# Fitting an antibody to a PqqD family protein, edit by edit

The surface covered by this antibody Fv combined a stretch of β-strands and loops with an adjoining helical face. It belonged to the target, an HPr-rel-A system PqqD family protein from Ignavibacteria. All structures and binding outcomes here were estimated computationally, and none was measured.

Target sequence: MVNFIIPENIAISESGFLFLAGTGETFTLNQIGKEIFNLIRSKSSEEEIINSIVNDYDIDKATAHKDFADFISQLKHYSILKEA

Starting Fv: VH: QVQLVQSGAEVKKPGSSVKVSCKASGGNFSIMIISWVRQAPGQGLEWMGWIFPLDGITNYAQKFQGRVIITADESSNTAYMELNSLKSEDTAVYYCAKTLQEKLSKGRYYYYVTPDIWGQGTMVTVSS VL: DIVLTQTPLSLPVSLGDQASISCRSSQSLLLSYGNNLLHWYLQKPGQSPKLLIYKASNRASGVPDRFSGSGSGTDFTLKISRVEAEDLGVYFCSQNGDGSGPTFGAGTKLELK

Co-folded model of the target and the binder:
């Protein structure tokens, strides 16, 4: 079971605009990315997040796992997210 | 092929204000980040701030905080930079520029601070 | 505050020469994810700046492969393998390593002997 931590200094807007205060760079999220981000910040498990995506977007679990993994990889790449 | 076209040169008196426009064509203006950068004659480049038009979120350089107002009008694809309380040292060419952005996936973009597409510049001269 | 120091301030060349321009940062621009937040611009006389290289070594769209960027941390170099007339102008390095917004070096003027 892997826990993800998003630094508290990362601000997100209503439209999914993330400001990275350390560099001034930014990242914009689509609707599903916003949902995943907020669930991570509220300490949801990967399993809970996958189930929420499957339910909210009517996609199969394999697709949801892949989309989640790709998104996590993007966030890690830009140091927006860390493993605990 | 994004293009940025700025309003024409202006001559201003000290203590007045100037508002420079920057009209974007091509691309999706609402999700661009538009920066403003100035260059005094014979001098280097100085970043003033940026705007994300979709949310109206702005970020200003500390030097200009309180004097600069950056706005955007999504309906006309136009960003504006207003600089108040002008002084002779504000004489410069003012550029708008689109920040380099990278599409990661549908609806997900990463924005570098680095401007990549620049307007033609607007000369603002402040003299008595 | 991060200070960028460019050398030389003026670089006289003949067409066809190689050219090398240095930018040194007072603090490391290398982030934990491996990117160096150092960028290069060319401003030709009477024109707006044009992005050449971003993140130390990536050529921007439409930039010829005779331009290359290298370096990491505090020391960075822009090279032009064969100078052409259209390459003349002022080269600026730029950084965003501390989040306070981009700053620019003083420039290096590439000019004919």

Residues are numbered sequentially along each chain, without an antibody numbering scheme. Binder residues are labelled heavy or light, and the rest belong to the target.

At the start, heavy CDR-H3 ran along the target strand containing Thr26, Phe27 and Thr28 and reached helical Phe71, Gln74 and Tyr78. CDR-H2 covered Phe17, while the light chain lay around Thr23. Each variant was built on, and compared with, the best design so far, called the incumbent.

## 1. Heavy Y111V/V113I and light G97R

Against the incumbent, this variant was predicted to lose on affinity. Heavy Tyr111 in CDR-H3 had hydrogen-bonded backbone to backbone with target Thr26. Valine lost that bond and packed on Phe27 and Tyr78 instead, while heavy Ile113 gave up valine's contacts with Gly24 and Glu25. Light Arg97 bonded to the Gly22 backbone, but this apparently did not offset the rearranged loop.

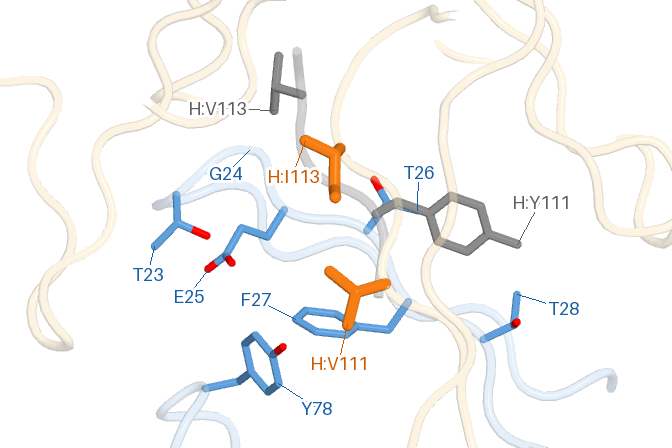
Heavy Y111V/V113I near target Gly24 to Thr28 and Tyr78, with old side chains gray, new ones orange and target residues blue. These views use one predicted model apiece and draw its polar contacts as dashes; the text counts only contacts that most of the models share.

## 2. Heavy N59Y

The model said that heavy N59Y weakened the interface. This CDR-H2 asparagine had only grazed target Phe19, and tyrosine packed against it. Elsewhere, heavy Arg108 gained contact with Leu29 but lost its hydrogen bond to Asn30. Added aromatic contact was not enough, though the contacts did not clearly explain the decline.

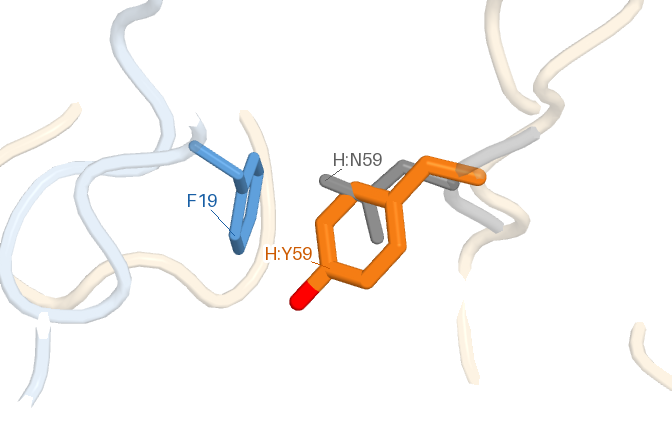
Heavy N59Y beside target Phe19.

## 3. Heavy D55W and light Y33F/L37E

With these edits, the binder was expected to bind far worse, and no reliable pose emerged. Heavy Asp55 had hydrogen-bonded to target Ser13 and Ser15, a role poorly suited to bulky tryptophan. In CDR-L1, light Tyr33, against His77 and Tyr78, lost its hydroxyl, and light Leu37, against Thr23, became charged. Any of these could have contributed.

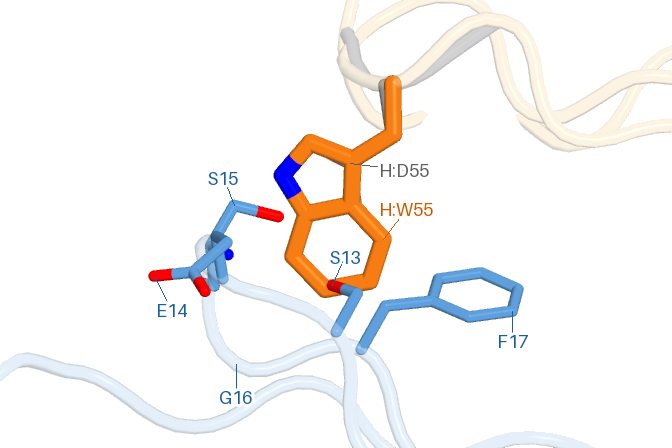
Heavy D55W laid onto the incumbent's pose, near target Ser13, Ser15 and Phe17.

## 4. Light N96K

Light N96K was tried, and modelled binding dropped sharply, leaving the complex without a dependable arrangement. This CDR-L3 asparagine had hydrogen-bonded to target Glu25 and the Thr23 backbone. Lysine might seem a natural partner for glutamate, but its long, charged side chain probably could not fit where the compact amide had.

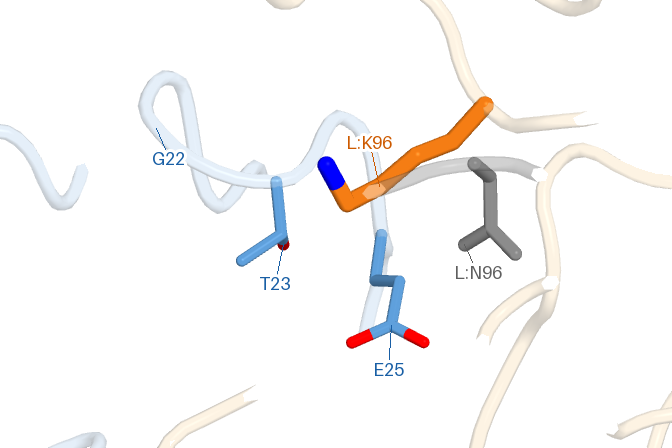
Light N96K near target Gly22, Thr23 and Glu25.

## 5. Heavy Y110F/Y111I and light G99F

These edits loosened the binder's predicted grip. Heavy Phe110 kept the ring packing on target Phe27 and Tyr78 but lacked the hydroxyl that had bonded to Glu25. Heavy Ile111 preserved its predecessor's contacts, and light Phe99 added packing on Gly24. Hydrogen bonds from heavy Gly107 and Arg108 to Asn30 also vanished, so lost polar contacts plausibly outweighed the extra packing.

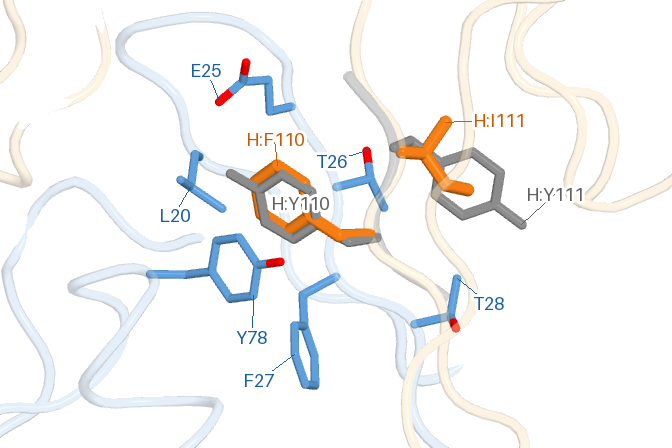
Heavy Y110F/Y111I among target Leu20, Glu25 to Thr28 and Tyr78.

## 6. Heavy F52G

Per the model, heavy F52G lowered affinity. The CDR-H2 phenylalanine had rested on target Phe17 and Thr28, and glycine made no lasting contact. Heavy Gly107 and Arg108 again lost their bonds to Asn30. Removing the side chain probably left an exposed hydrophobic patch poorly covered.

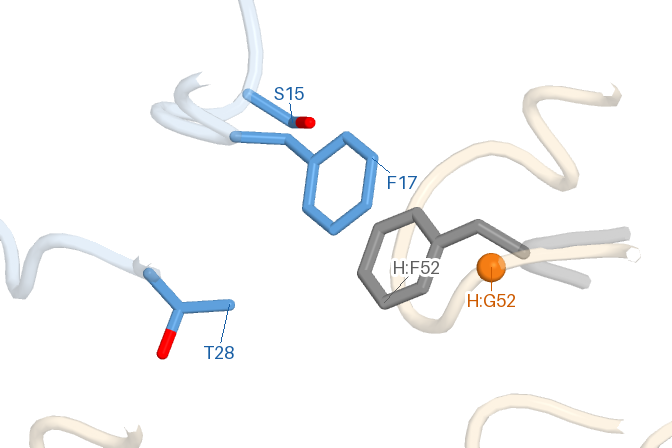
Heavy F52G near target Ser15, Phe17 and Thr28.

## 7. Heavy I33M/D55L and light Y33L

Against the incumbent, this variant lost heavily on predicted affinity and could not be placed with confidence. Heavy Ile33 in CDR-H1 had packed on target Phe17 and Thr26, and light Tyr33 had offered a ring to His77 and Tyr78. Leucine at heavy 55 could not reproduce aspartate's bonds to the serines. That was a plausible cause, although the other edits clouded the reading.

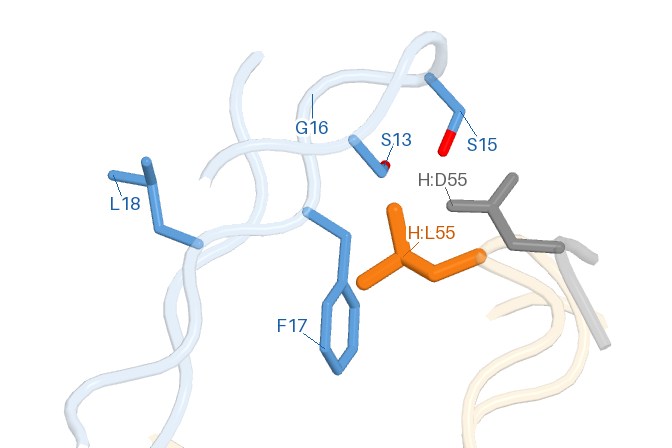
Heavy D55L superposed on the incumbent's pose, near target Ser13, Ser15 and Phe17.

## 8. Heavy I57L and light L31Y

The model said that this pair greatly weakened the interface. Heavy Leu57 still packed on target Phe17, and light Tyr31 still touched Thr23. Heavy Arg108 gained contact with Phe27, while heavy Gly107 lost its backbone bond to Asn30. Such modest differences did not account for so large a fall.

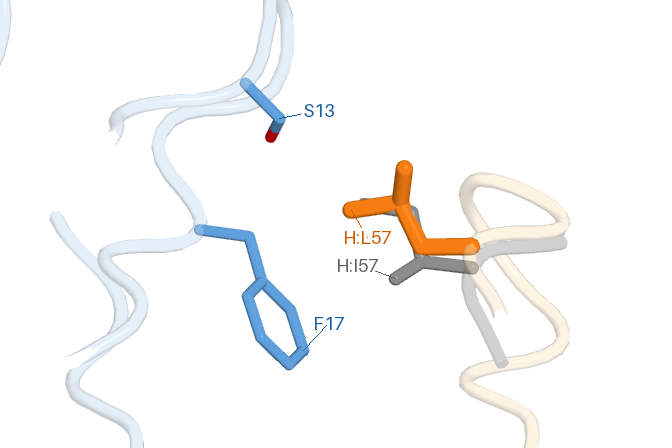
Heavy I57L beside target Ser13 and Phe17.

## 9. Heavy R108I/Y111N

With heavy R108I/Y111N, the binder was expected to bind better, and this variant became the incumbent. Heavy Arg108 had bonded to target Asn30 and touched Phe71, whereas isoleucine nestled among Phe27, Leu29 and Phe71. Heavy Asn111 kept the backbone bond to Thr26 and added hydrogen bonds to Thr26 and Thr28. Heavy Lys106 also formed a salt bridge with Asp67.

Both edits seemed to match their surroundings, with hydrocarbon in a hydrophobic pocket and an amide beside threonine hydroxyls. Neither was tested alone.

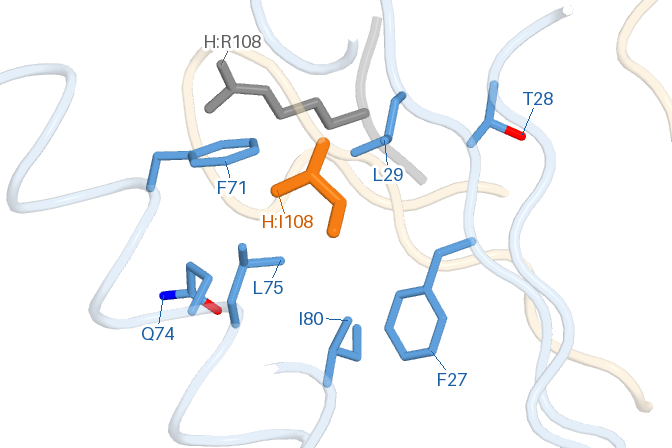
Heavy R108I among target Phe27, Leu29, Phe71 and Leu75.

## 10. Heavy D55S/L104Y

Heavy D55S/L104Y was tried, and binding fell steeply in the model. Heavy Ser55 scarcely reached target Ser13 and Ser15, losing aspartate's hydrogen bonds. In CDR-H3, heavy Leu104 had packed on Phe27, Gln74 and Tyr78. Tyrosine gained a hydrogen bond to Tyr78 but left Phe27. Either loss could have mattered.

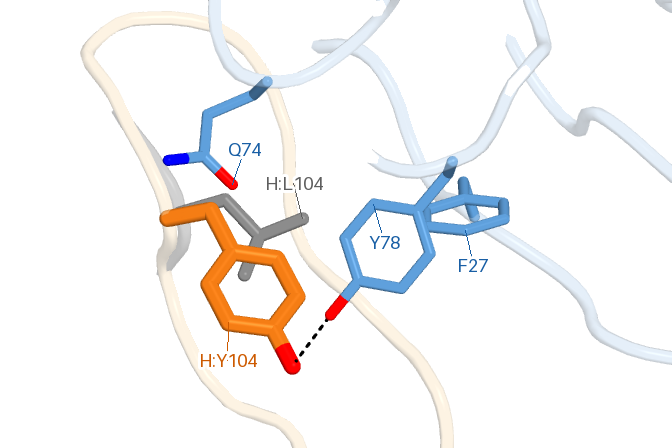
Heavy L104Y near target Phe27, Gln74 and Tyr78.

## 11. Heavy Y109I

The binder was altered by heavy Y109I, which tightened its predicted grip and was carried forward. Both residues paired with target Thr28 through the backbone, and the only other difference was that heavy Asn111 stopped packing on Phe27. The contacts therefore did not explain the gain. Isoleucine favors extended strand conformations and may have steadied this part of CDR-H3.

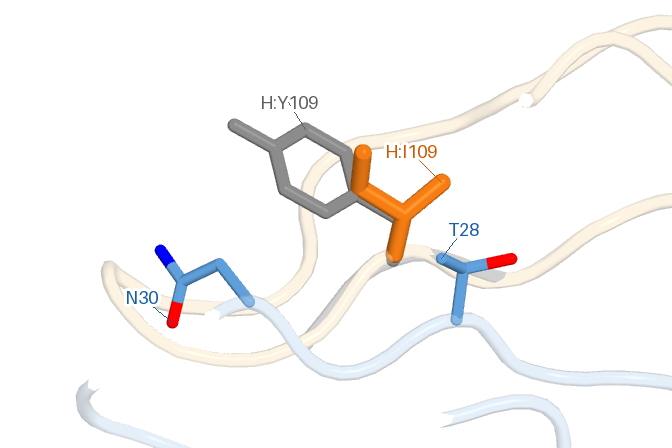
Heavy Y109I beside target Thr28 and Asn30.

## 12. Heavy L104Y/S105N

Per the model, heavy L104Y/S105N lowered affinity substantially. Heavy Tyr104 packed only on target Tyr78, abandoning Phe27 and Gln74. Heavy Asn105 lost serine's contact with Asp70, and heavy Lys106 stopped packing on Asp67. Tyrosine had again failed to reach Phe27, suggesting that its ring fitted this site less well than leucine.

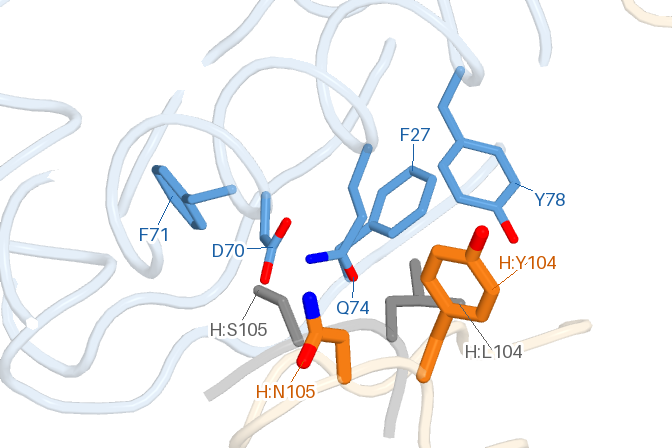
Heavy L104Y/S105N near target Phe27, Asp70, Gln74 and Tyr78.

## 13. Heavy F52L/V113E and light Y33H

Against the incumbent, this variant won on predicted affinity, and all its edits were kept. Heavy Leu52 maintained the packing on target Phe17 that glycine had lost. Heavy Val113 was by then marginal to the interface, and glutamate made no steady contact. Light His33, a smaller polar ring, retained packing on His77 and Tyr78 and the hydrogen bond to Glu25 that tyrosine had acquired.

Heavy Asn111 regained Phe27, but heavy Ile33 and Trp50 shed some packing. The contacts gave no clear source for the gain.

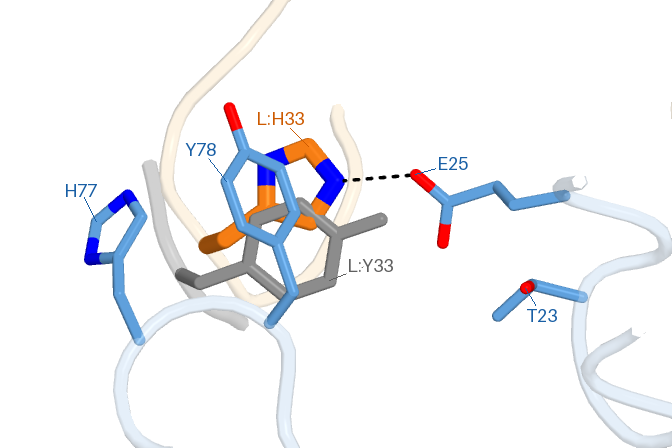
Light Y33H near target Glu25, His77 and Tyr78.

## 14. Heavy L104V/Y110I

The model said that heavy L104V/Y110I weakened the interface. The shorter heavy Val104 touched target Tyr78 but no longer Phe27 or Gln74. Heavy Ile110 kept tyrosine's packing partners without its hydrogen bond to Glu25, and heavy Ile108 slipped off Phe27. Staying hydrophobic was apparently insufficient where reach and a polar tip were useful.

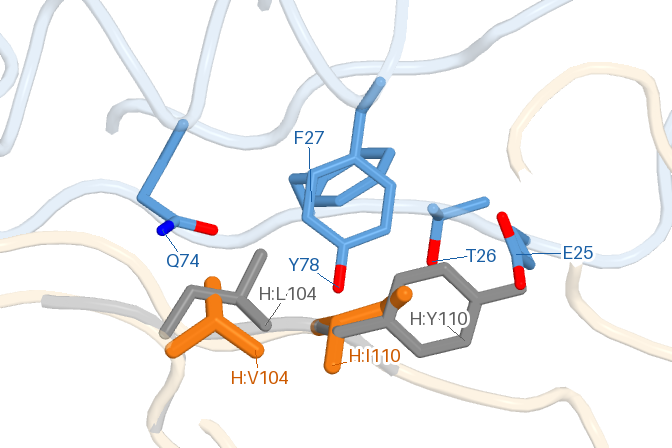
Heavy L104V/Y110I near target Glu25, Phe27, Gln74 and Tyr78.

## 15. Heavy I57Y/Y110T and light N35D

With these edits, the binder was expected to bind worse. Heavy Tyr57 still packed on target Phe17, and light Asp35, like asparagine, merely brushed Tyr78. The clearest change was heavy Thr110, which kept Phe27 but lost Glu25 and Tyr78. Threonine carries a hydroxyl, but probably on too short a side chain to replace tyrosine's.

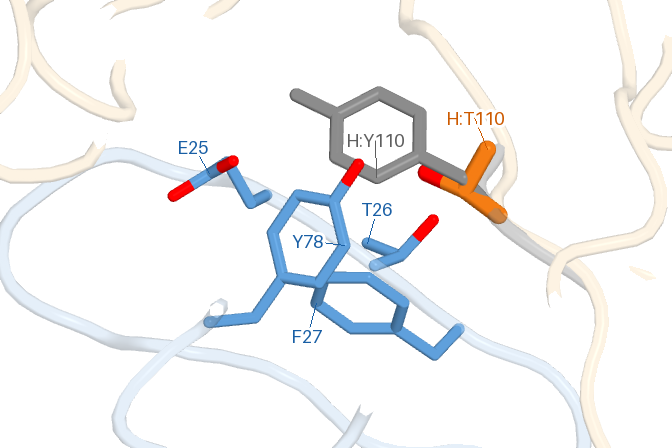
Heavy Y110T near target Glu25, Phe27 and Tyr78.

## 16. Heavy L104N

Heavy L104N was tried, and modelled binding dropped. Asparagine hydrogen-bonded to target Gln74 but gave up leucine's packing on Phe27 and Tyr78. Because this edit stood alone and roughly preserved size, it gave the cleanest indication that hydrophobic contact here was worth more than a new hydrogen bond.

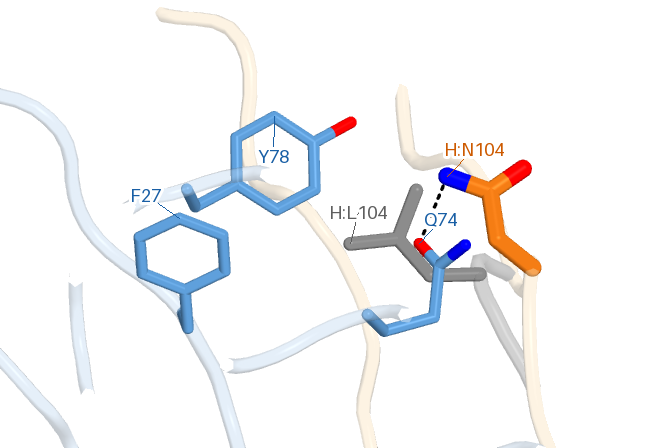
Heavy L104N beside target Phe27, Gln74 and Tyr78.

## 17. Heavy W50Y/G107T/I108F

These edits greatly loosened the predicted grip, and the pose shifted. Heavy Tyr50 kept tryptophan's contact with target Phe17. Heavy Thr107 traded glycine's backbone bond to Asn30 for packing on Asp67 and Asp70. Heavy Phe108 took over that bond but left Phe27 and Leu29 for a site around Ile32, Gly33 and Ile36, still touching Phe71.

The backbone bond from heavy Ile109 to Thr28 and the salt bridge from heavy Lys106 to Asp67 both broke. The added bulk probably pushed CDR-H3 out of register.

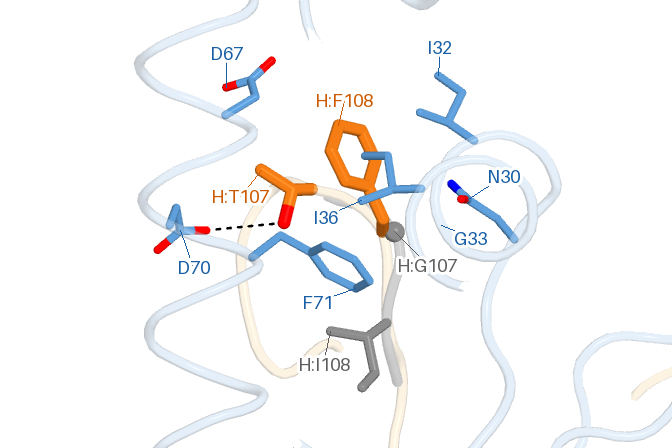
Heavy G107T/I108F near target Asn30, Ile32, Ile36, Asp67, Asp70 and Phe71.

## What the predictions favored for this target

The best design was variant 13, which carried heavy F52L/R108I/Y109I/Y111N/V113E and light Y33H. It had a confidently modelled interface and was predicted to bind far better than the start.

Final Fv: VH: QVQLVQSGAEVKKPGSSVKVSCKASGGNFSIMIISWVRQAPGQGLEWMGWILPLDGITNYAQKFQGRVIITADESSNTAYMELNSLKSEDTAVYYCAKTLQEKLSKGIIYNYETPDIWGQGTMVTVSS VL: DIVLTQTPLSLPVSLGDQASISCRSSQSLLLSHGNNLLHWYLQKPGQSPKLLIYKASNRASGVPDRFSGSGSGTDFTLKISRVEAEDLGVYFCSQNGDGSGPTFGAGTKLELK

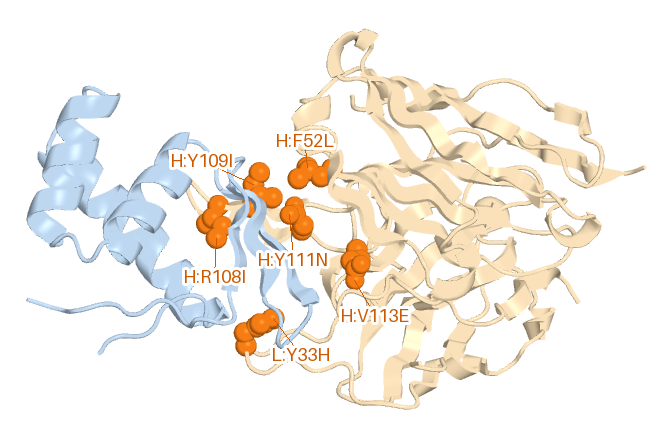
The final complex, with the target pale blue, the binder pale orange and side chains that differ from the start as orange spheres.

The predictions favored a CDR-H3 paired along the target strand, with heavy Gly107, Ile109 and Asn111 bonding through their backbones to Asn30, Thr28 and Thr26. Around target Phe27, they favored aliphatic side chains at heavy 104 and 108, and a tyrosine at heavy 110 that could also bond to Glu25. The amide at heavy 111 suited the threonines, and heavy Lys106 complemented Asp67.

On the flanks, the preferred design kept hydrophobic cover on Phe17 from heavy 50, 52 and 57, aspartate at heavy 55 for the serines, and a hydrogen-bonding ring at light 33. Several of these preferences rested on combined edits and were correspondingly less certain.

The changes to avoid were glycine at heavy 52, lysine at light 96, replacements for heavy Leu104 or Tyr110 that lost their reach or chemistry, and added bulk at heavy 107 and 108. New contacts seldom improved predicted binding when they came at the cost of strand pairing or packing on Phe27.